# Side-chain changes in a minibinder designed against a Holdemanella Crp/Fnr family regulator

The target was a Crp/Fnr family transcriptional regulator from Holdemanella, possibly a single domain of it.

Target sequence: MNRKLFSKFLSENKELRDYIDAYYRKKLSEAIYRQQLMTMNGKNGAVCAFIYYLVGLFGREVKKGIFIDLQVTNDDIAGFCGVSTRNSVNRILRGLRQQGVITMVYHKILVLDVDYLKRYV

Starting minibinder sequence: NVAEAQARFLIRAAIELLRQLIRFVEENGLSLDYTPFRAAIEDPSDDLAARQAFLREEAEEVIAFLEEAIRNGNDTPETRRHLRRFKNGKKAL

Here is the predicted structure of the unmutated complex.
């Protein structure tokens, strides 16, 4: 696309630029806040808050608890929570399984104790 | 970068919500125009904010569709679960 034509298009779409600019500022502020909150709660708390967040997006009530109907990798958790390694995520998840907070069903998370997770929100 | 990782995950999650919705709509014999959703799913852009904004607008259309489906007699726990998920997804995006 011609750079002059593209620049003219953007100048004629001020409302779209303003919307995208405001959206970016809002999302940046939310990301900074989430990162500060996860730092305050530690890595364990950050992972718990993330799992509770997934309950709201993909949760389905089942007999034993709330099934999260999305396959989530340790990389997803590490990236979202700002945890440096997959091994740290795996260690945190193992702790949650050992405490009876979560279990795994068909490679997806089943939340057994949602109130435990809510403590970090 | 954590903000970028979060945005990429939220986009992937929203796309999965749309895929699950399409399956639900087909299984229940409902009618929904998927053309905008395919455009959102197949968007090759790496402008994450624009993709999130587009997906948020599509989530609004899904919410209206599900509320109408409930009014028209499709008031089931599954329909209400999808409605709740899209309301939460819209807030996240």
């Amino acid at each position: 696309m011609n750079r002059k034509l593209f620049s003219k298009f953007l100048s004629e779409n001020k409302e779209l630029r303003d919307y995208i600019d405001a959206y970016y500022r809002k999302k940046l502020s939310e990301a900074i806040y989430r990162q500060q909150l996860m730092t305050m709660n530690g890595k364990n708390g950050a992972v718990c808050a993330f799992i509770y967040y997934l309950v709201g997006l993909f949760g389905r009530e089942v007999k034993k608890g709330i099934f999260i109907d999305l396959q989530v990798t340790n990389d997803d958790i590490a990236g979202f929570c700002g945890v440096s390694t997959r091994n740290s995520v795996n260690r945190i998840l193992r702790g949650l399984r050992q405490q009876g907070v979560i279990t795994m069903v068909y490679h997806k998370i089943l939340v057994l104790d949602v109130d435990y997770l809510k403590r970090y929100v | 970068n954590v903000a970028e990782a979060q945005a990429r995950f939220l986009i992937r999650a929203a796309i999965e919500l749309l895929r699950q919705l399409i399956r639900f709509v087909e299984e229940n014999g409902l009618s929904l125009d998927y053309t905008p959703f395919r455009a959102a799913i197949e968007d090759p852009s790496d402008d994450l904010a624009a993709r999130q904004a587009f997906l948020r607008e599509e989530a609004e259309e899904v919410i209206a569709f599900l509320e109408e489906a409930i009014r028209n007699g499709n008031d089931t726990p599954e329909t209400r679960r999808h409605l709740r998920r899209f309301k939460n997804g819209k807030k996240a995006l």

All structures and binding effects described here were predicted by computation, and none was measured.

## Round 1: Val2→Ala

Val2→Ala, in the binder's first helix, weakened the modelled interaction. Valine had grazed target Gly79, Phe80 and Gly82, whereas alanine reached only Gly79, suggesting that even this light nonpolar contact was useful. The starting design remained the incumbent.

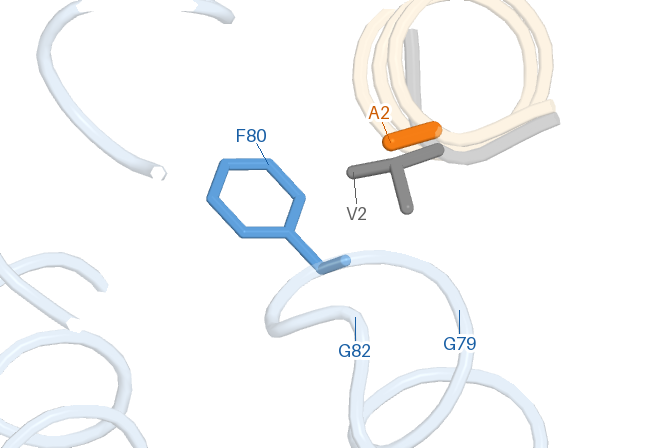
Val2→Ala beside target Gly79, Phe80 and Gly82, with the old side chain gray, the new one orange and target residues blue. In every panel, a dashed line is a polar contact in that particular model; the text goes by what most predictions agree on, which may be fewer bonds.

## Round 2: Arg85→Met

Arg85→Met, in helix 4, was predicted to destabilize the complex greatly. Arginine had packed against target Leu57 and Phe58 and hydrogen-bonded to the backbone of Phe58 and Gly59. Methionine, which has no side-chain donor, retained only the Phe58 packing. The binder shifted, its Gln20 and Ala92 losing their packing on target Phe58 and Tyr53, respectively. The missing hydrogen bonds probably contributed, and the change was discarded.

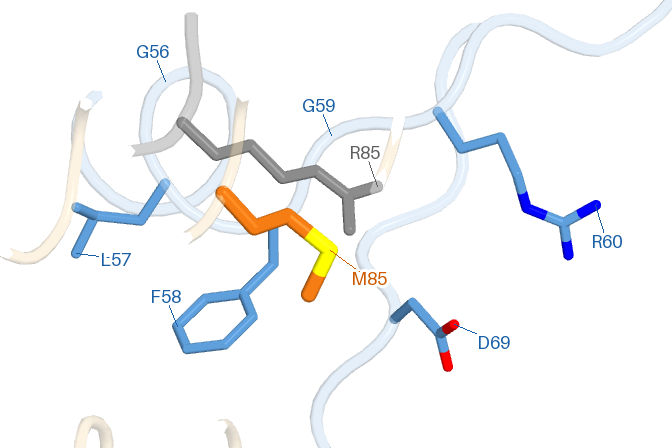
Arg85→Met with target Leu57, Phe58 and Gly59.

## Round 3: Arg12→Tyr, Glu16→Phe, Arg81→Gln

Combining Arg12→Tyr and Glu16→Phe in helix 1 with Arg81→Gln in helix 4 gave a far poorer predicted binder, which could not be placed reliably on the target. In the incumbent, Arg12 formed a salt bridge with target Asp76, Glu16 lay against Phe58 and Leu70, and Arg81 rested on Arg60. Tyrosine could not supply the bridge's positive charge, but the effects of the changes were inseparable. None was kept.

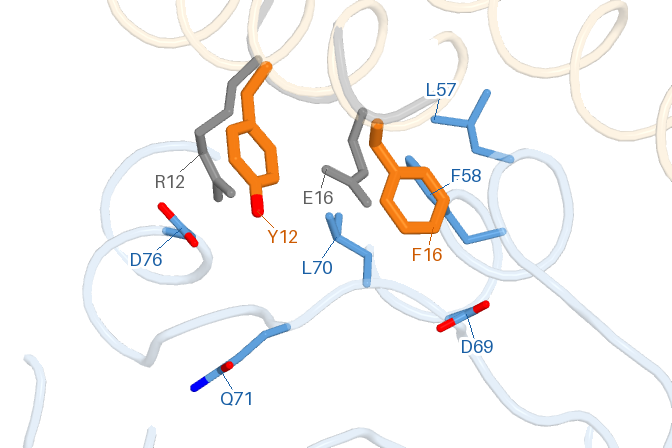
Arg12→Tyr and Glu16→Phe overlaid on the incumbent's pose, near target Phe58, Leu70 and Asp76.

## Round 4: Gln20→Arg, Glu57→Ser, Arg85→His

Predicted affinity increased with Gln20→Arg in helix 1, Glu57→Ser in helix 3 and Arg85→His in helix 4. Arg20 preserved glutamine's packing on target Phe58 and its hydrogen bond to the Asp69 backbone, while adding packing and a salt bridge with Asp69. His85 still lay against target Leu57 and Phe58, and its ring hydrogen-bonded to the backbone of Leu57 and Gly59, as methionine could not. Binder position 57 made no persistent contact in either form.

Elsewhere, binder Glu16 lost touch with target Leu70, and binder Arg81 came close to the like charge of target Arg60. The new salt bridge was a plausible source of the gain, although it was not tested alone. All three changes entered the incumbent.

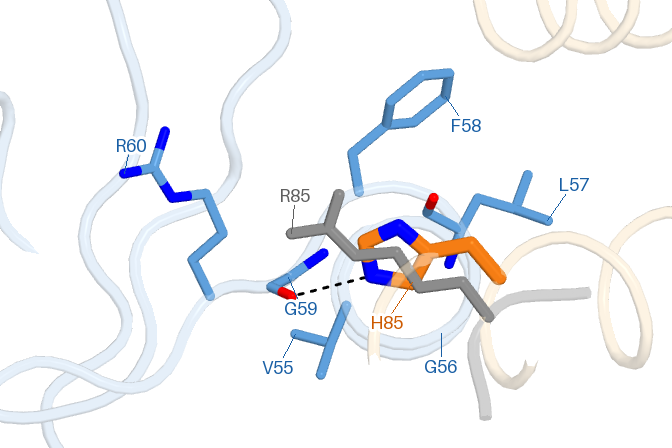
Arg85→His with target Leu57, Phe58 and Gly59.

## Round 5: Phe9→Leu

Phe9→Leu, in helix 1, sharply decreased predicted affinity and left the binding mode uncertain. The phenyl ring had nestled among target Phe50, Leu54, Leu70, Asp76 and Phe80. Leucine is also hydrophobic, but is smaller and lacks a flat ring, so this largely nonpolar site appeared to need the right size and shape as well. Phe9 was retained.

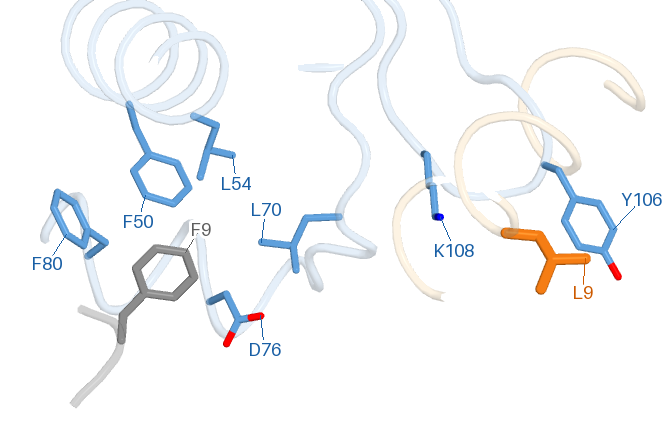
Phe9→Leu overlaid on the incumbent's pose, among target Phe50, Leu54, Leu70, Asp76 and Phe80.

## Round 6: Arg12→Ser

The modelled interaction became much weaker with Arg12→Ser, and no dependable pose emerged. Serine has neither the reach nor the charge to replace arginine's salt bridge with target Asp76. This single change pointed to the bridge as an anchor for helix 1, consistent with round 3. Arg12 stayed.

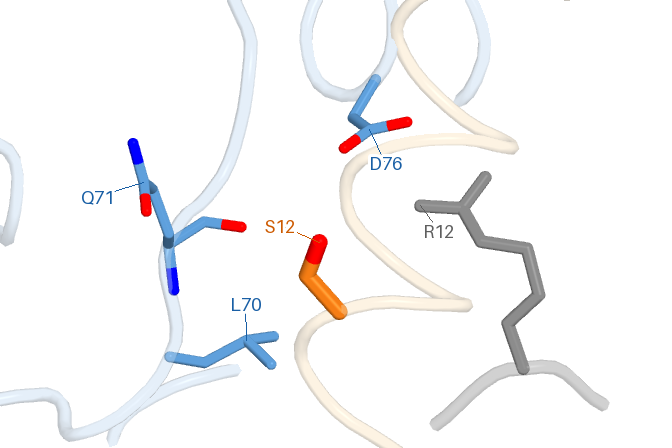
Arg12→Ser overlaid on the incumbent's pose, near target Asp76.

## Round 7: Ala49→Glu

Ala49→Glu, in helix 3, left predicted affinity essentially unchanged. Alanine had rested against target Tyr24, whereas glutamate found no lasting partner and the pose shifted. The Tyr24 contact therefore seemed dispensable. The incumbent stood.

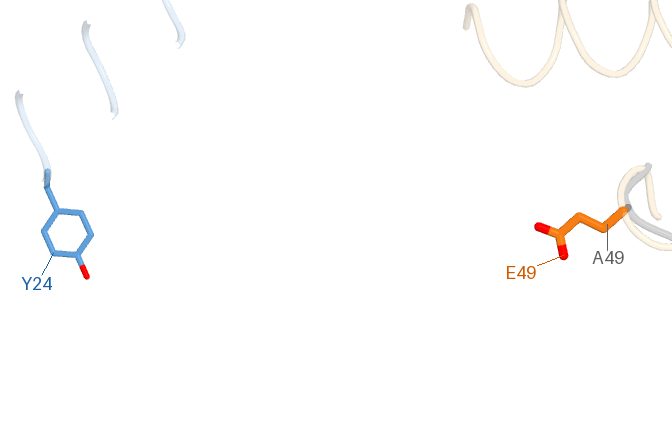
Ala49→Glu near target Tyr24.

## Round 8: Arg81→Tyr

Arg81→Tyr, in helix 4, produced a much poorer predicted binder. Tyrosine packed on target Arg60 as arginine had, and removed the close approach of two positive charges. That would ordinarily be expected to help, so the contacts did not explain the result. Arg81 was kept.

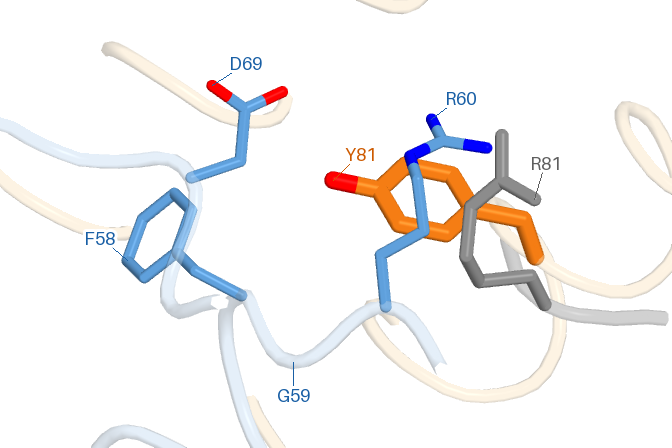
Arg81→Tyr beside target Arg60.

## Round 9: Arg12→Gln, Arg20→His, Ala92→Ile

Together, Arg12→Gln and Arg20→His in helix 1 and Ala92→Ile in helix 4 were predicted to destabilize the complex severely, leaving no credible pose. The arginines had formed salt bridges with target Asp76 and Asp69, which neutral glutamine and mostly neutral histidine were unlikely to sustain. Ala92 had packed on target Tyr53 and made a backbone hydrogen bond to Lys27. Given round 6, losing Arg12 might have sufficed, so the other changes could not be judged. The set was rejected.

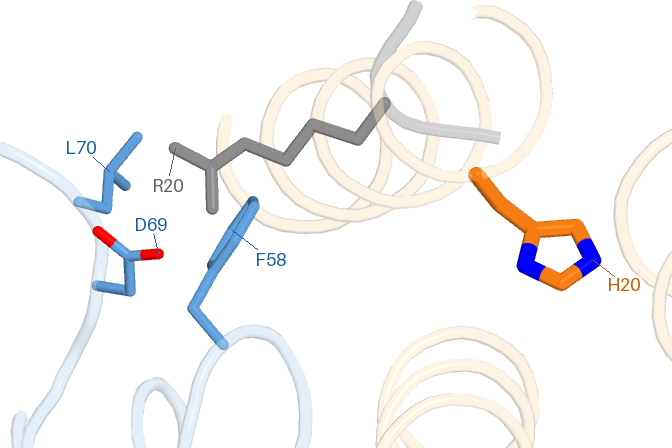
Arg20→His overlaid on the incumbent's pose, near target Phe58 and Asp69.

## Round 10: Gln6→Tyr, Asp43→Gly, Asn88→Arg

Predicted affinity fell steeply with Gln6→Tyr in helix 1, Asp43→Gly in a loop and Asn88→Arg in helix 4, and the binder's placement was unresolved. Gln6 had packed on target Phe80 and hydrogen-bonded to its backbone and to Arg34. Asn88 had lain against target Gly56, bonding to its backbone, while Asp43 had no consistent contact. Bulkier residues may have fitted poorly where the amides approached the target's main chain, but no change was isolated and none was adopted.

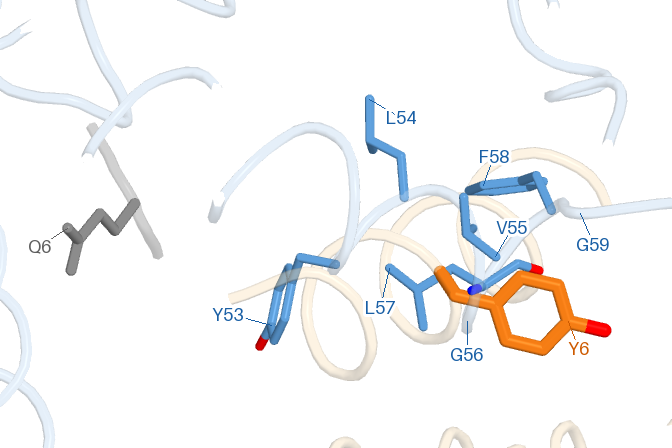
Gln6→Tyr overlaid on the incumbent's pose, with target residues Tyr53 through Gly59.

## Round 11: Phe9→Met, Asn88→Asp, Lys91→Met

Phe9→Met in helix 1, with Asn88→Asp and Lys91→Met in helix 4, greatly weakened the modelled interaction and yielded no trustworthy pose. Methionine removed the ring from the site around target Phe50 and Phe80, and aspartate lacked the amide donor suited to the Gly56 backbone. Binder Lys91 had only brushed target Lys27. Round 5 made the loss of Phe9 a likely contributor, though individual effects remained unknown. The incumbent was unchanged.

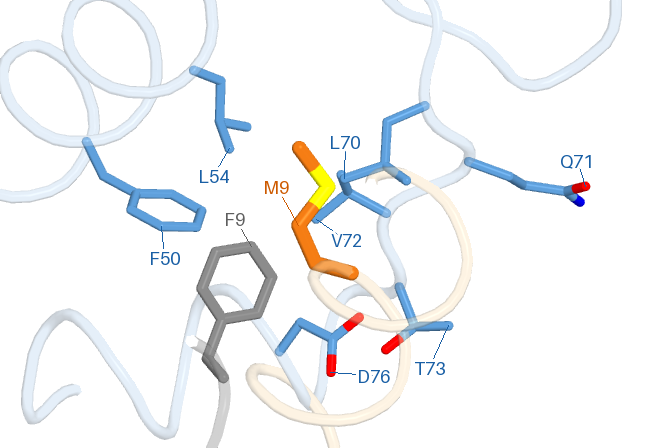
Phe9→Met overlaid on the incumbent's pose, near target Phe50, Leu54, Leu70 and Asp76.

## Round 12: Gly89→Leu

Gly89→Leu, in helix 4, was predicted to stabilize the complex. Glycine had scarcely reached target Leu57, whereas leucine packed against it, although binder Leu10 lost its contact with target Phe80. The gain probably came from covering more hydrophobic surface, perhaps aided by leucine's greater preference for helices. This variant became the incumbent.

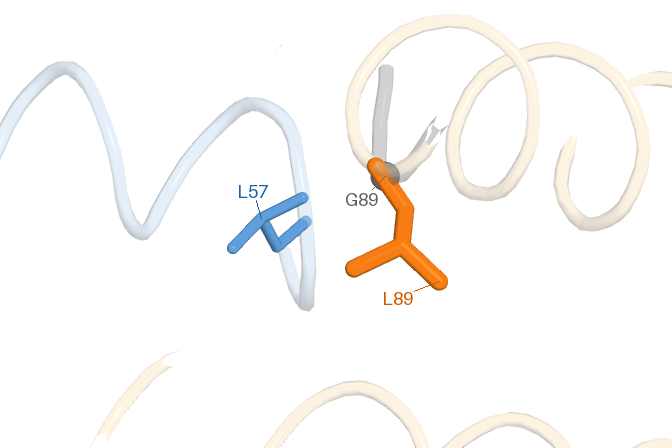
Gly89→Leu beside target Leu57.

## Round 13: Phe9→Gln, Glu16→Lys, Leu17→Gln

The helix 1 changes Phe9→Gln, Glu16→Lys and Leu17→Gln made a far poorer predicted binder with no well-defined pose. Glu16 and Leu17 had both packed on target Phe58, and Phe9 had filled the neighboring hydrophobic site. Polar amides at positions 9 and 17 probably suited these surfaces badly, while the charge reversal at 16 could not be assessed separately. All were discarded.

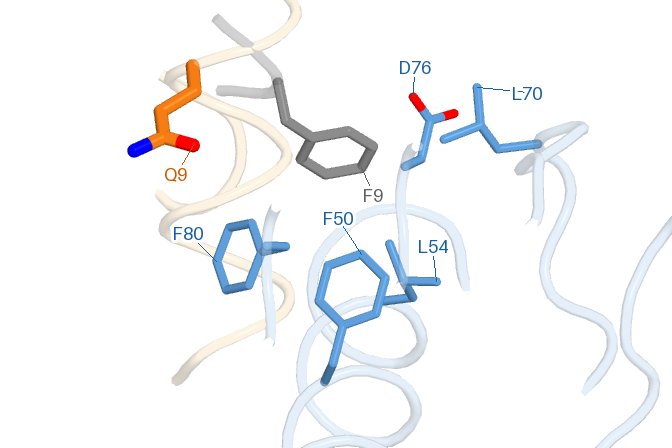
Phe9→Gln overlaid on the incumbent's pose, among target Phe50, Leu54, Leu70, Asp76 and Phe80.

## Round 14: Ala13→Phe, Leu17→Asp, Ala92→Gln

A large decrease in predicted affinity followed Ala13→Phe and Leu17→Asp in helix 1 with Ala92→Gln in helix 4, and the pose could not be established. Ala13 and Leu17 had lain against target Phe58, and Ala92 against Tyr53. Phenylalanine may have crowded a space that fitted alanine, and aspartate would have put a charge against a nonpolar ring. Neither explanation was tested alone, and the incumbent was retained.

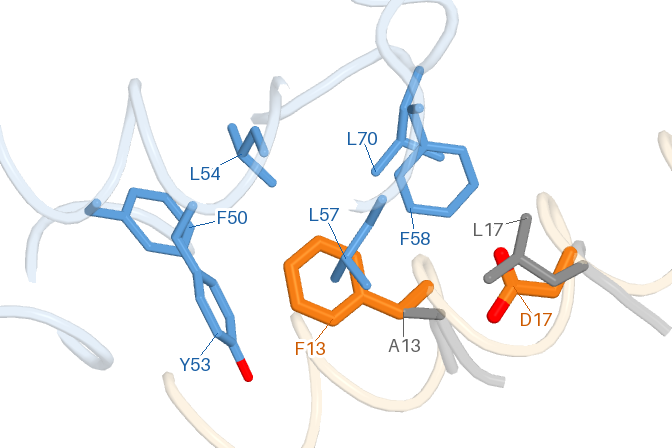
Ala13→Phe and Leu17→Asp overlaid on the incumbent's pose, near target Leu57 and Phe58.

## Round 15: Ala92→Leu

The modelled interaction grew stronger with Ala92→Leu in helix 4. Leucine maintained alanine's packing on target Tyr53 and extended it to Leu57, while binder Leu10 lost contact with Tyr53. The longer side chain apparently covered this hydrophobic patch more fully. Isoleucine and glutamine had been tried here only alongside other changes, so neither offered a fair comparison. Leu92 was carried forward.

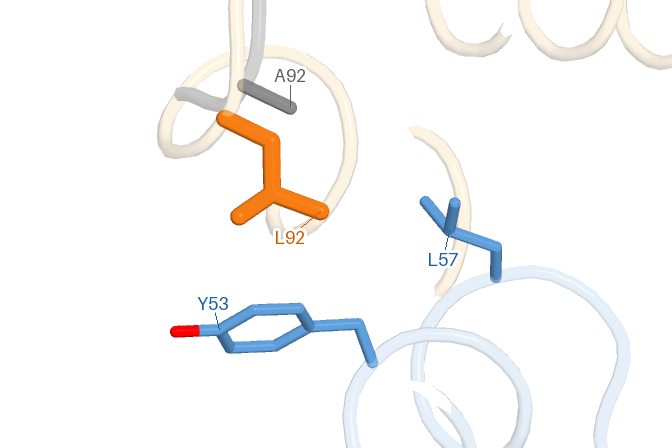
Ala92→Leu with target Tyr53 and Leu57.

## Round 16: Glu58→Leu

Glu58→Leu, in the binder's helix 3, made no appreciable difference to predicted affinity. Neither residue touched the target consistently. Binder Ala49 gained packing on target Tyr24, and binder Ala53 and Arg56 on Tyr23, without evident benefit. The change was not adopted.

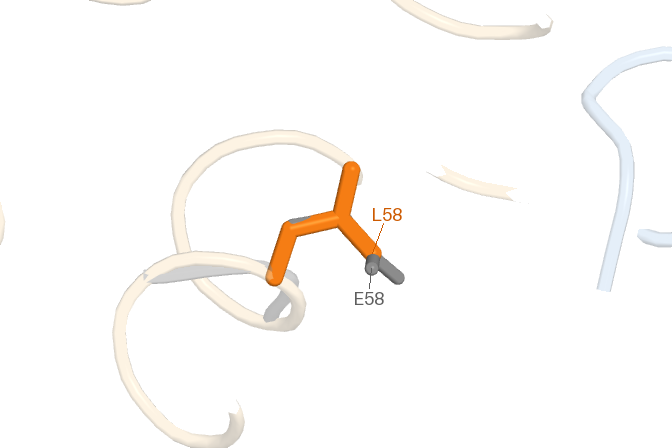
Glu58→Leu with the old binder overlaid on the new pose and no target residue near enough to draw.

## Final design and the target's preferences

The best design came from round 15 and carried Gln20→Arg, Glu57→Ser, Arg85→His, Gly89→Leu and Ala92→Leu. It was a far better predicted binder than the starting design, with a confidently modelled interface.

Final sequence: NVAEAQARFLIRAAIELLRRLIRFVEENGLSLDYTPFRAAIEDPSDDLAARQAFLRSEAEEVIAFLEEAIRNGNDTPETRRHLRHFKNLKKLL

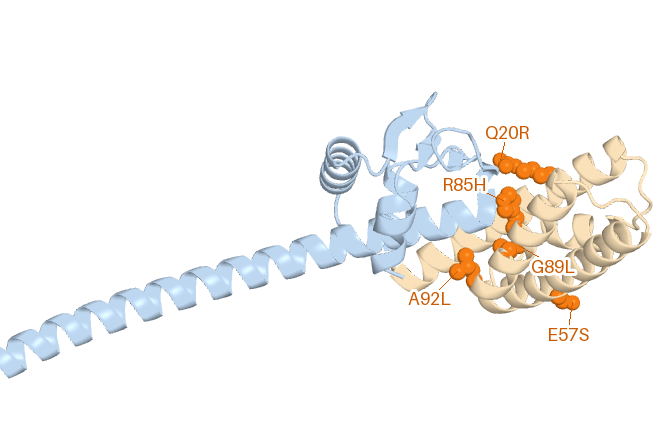
The whole final complex, with the target pale blue, the binder pale orange and side chains differing from the start as orange spheres.

The predictions favored an interface carried by binder helices 1 and 4. On helix 1, they favored aromatic Phe9 against target Phe50, Leu54 and Phe80, and positively charged Arg12 opposite Asp76. Valine was preferred to alanine at position 2. Evidence from combined changes also supported Arg20 opposite target Asp69, and small Ala13 and nonpolar Leu17 against Phe58.

On helix 4, the predictions favored leucines at 89 and 92, covering target Leu57 and Tyr53, and a residue at 85, such as histidine or arginine, able to pack while hydrogen-bonding to the target backbone. Arg81 was preferred to tyrosine despite its like-charged neighbor. The amides of binder Gln6 and Asn88 also bonded to the target backbone, though neither was tested alone.

The predictions argued against shrinking Phe9, removing the charge at 12, placing methionine at 85 and, less directly, putting polar residues at 17. The individual changes tried on helix 3 offered no predicted gain.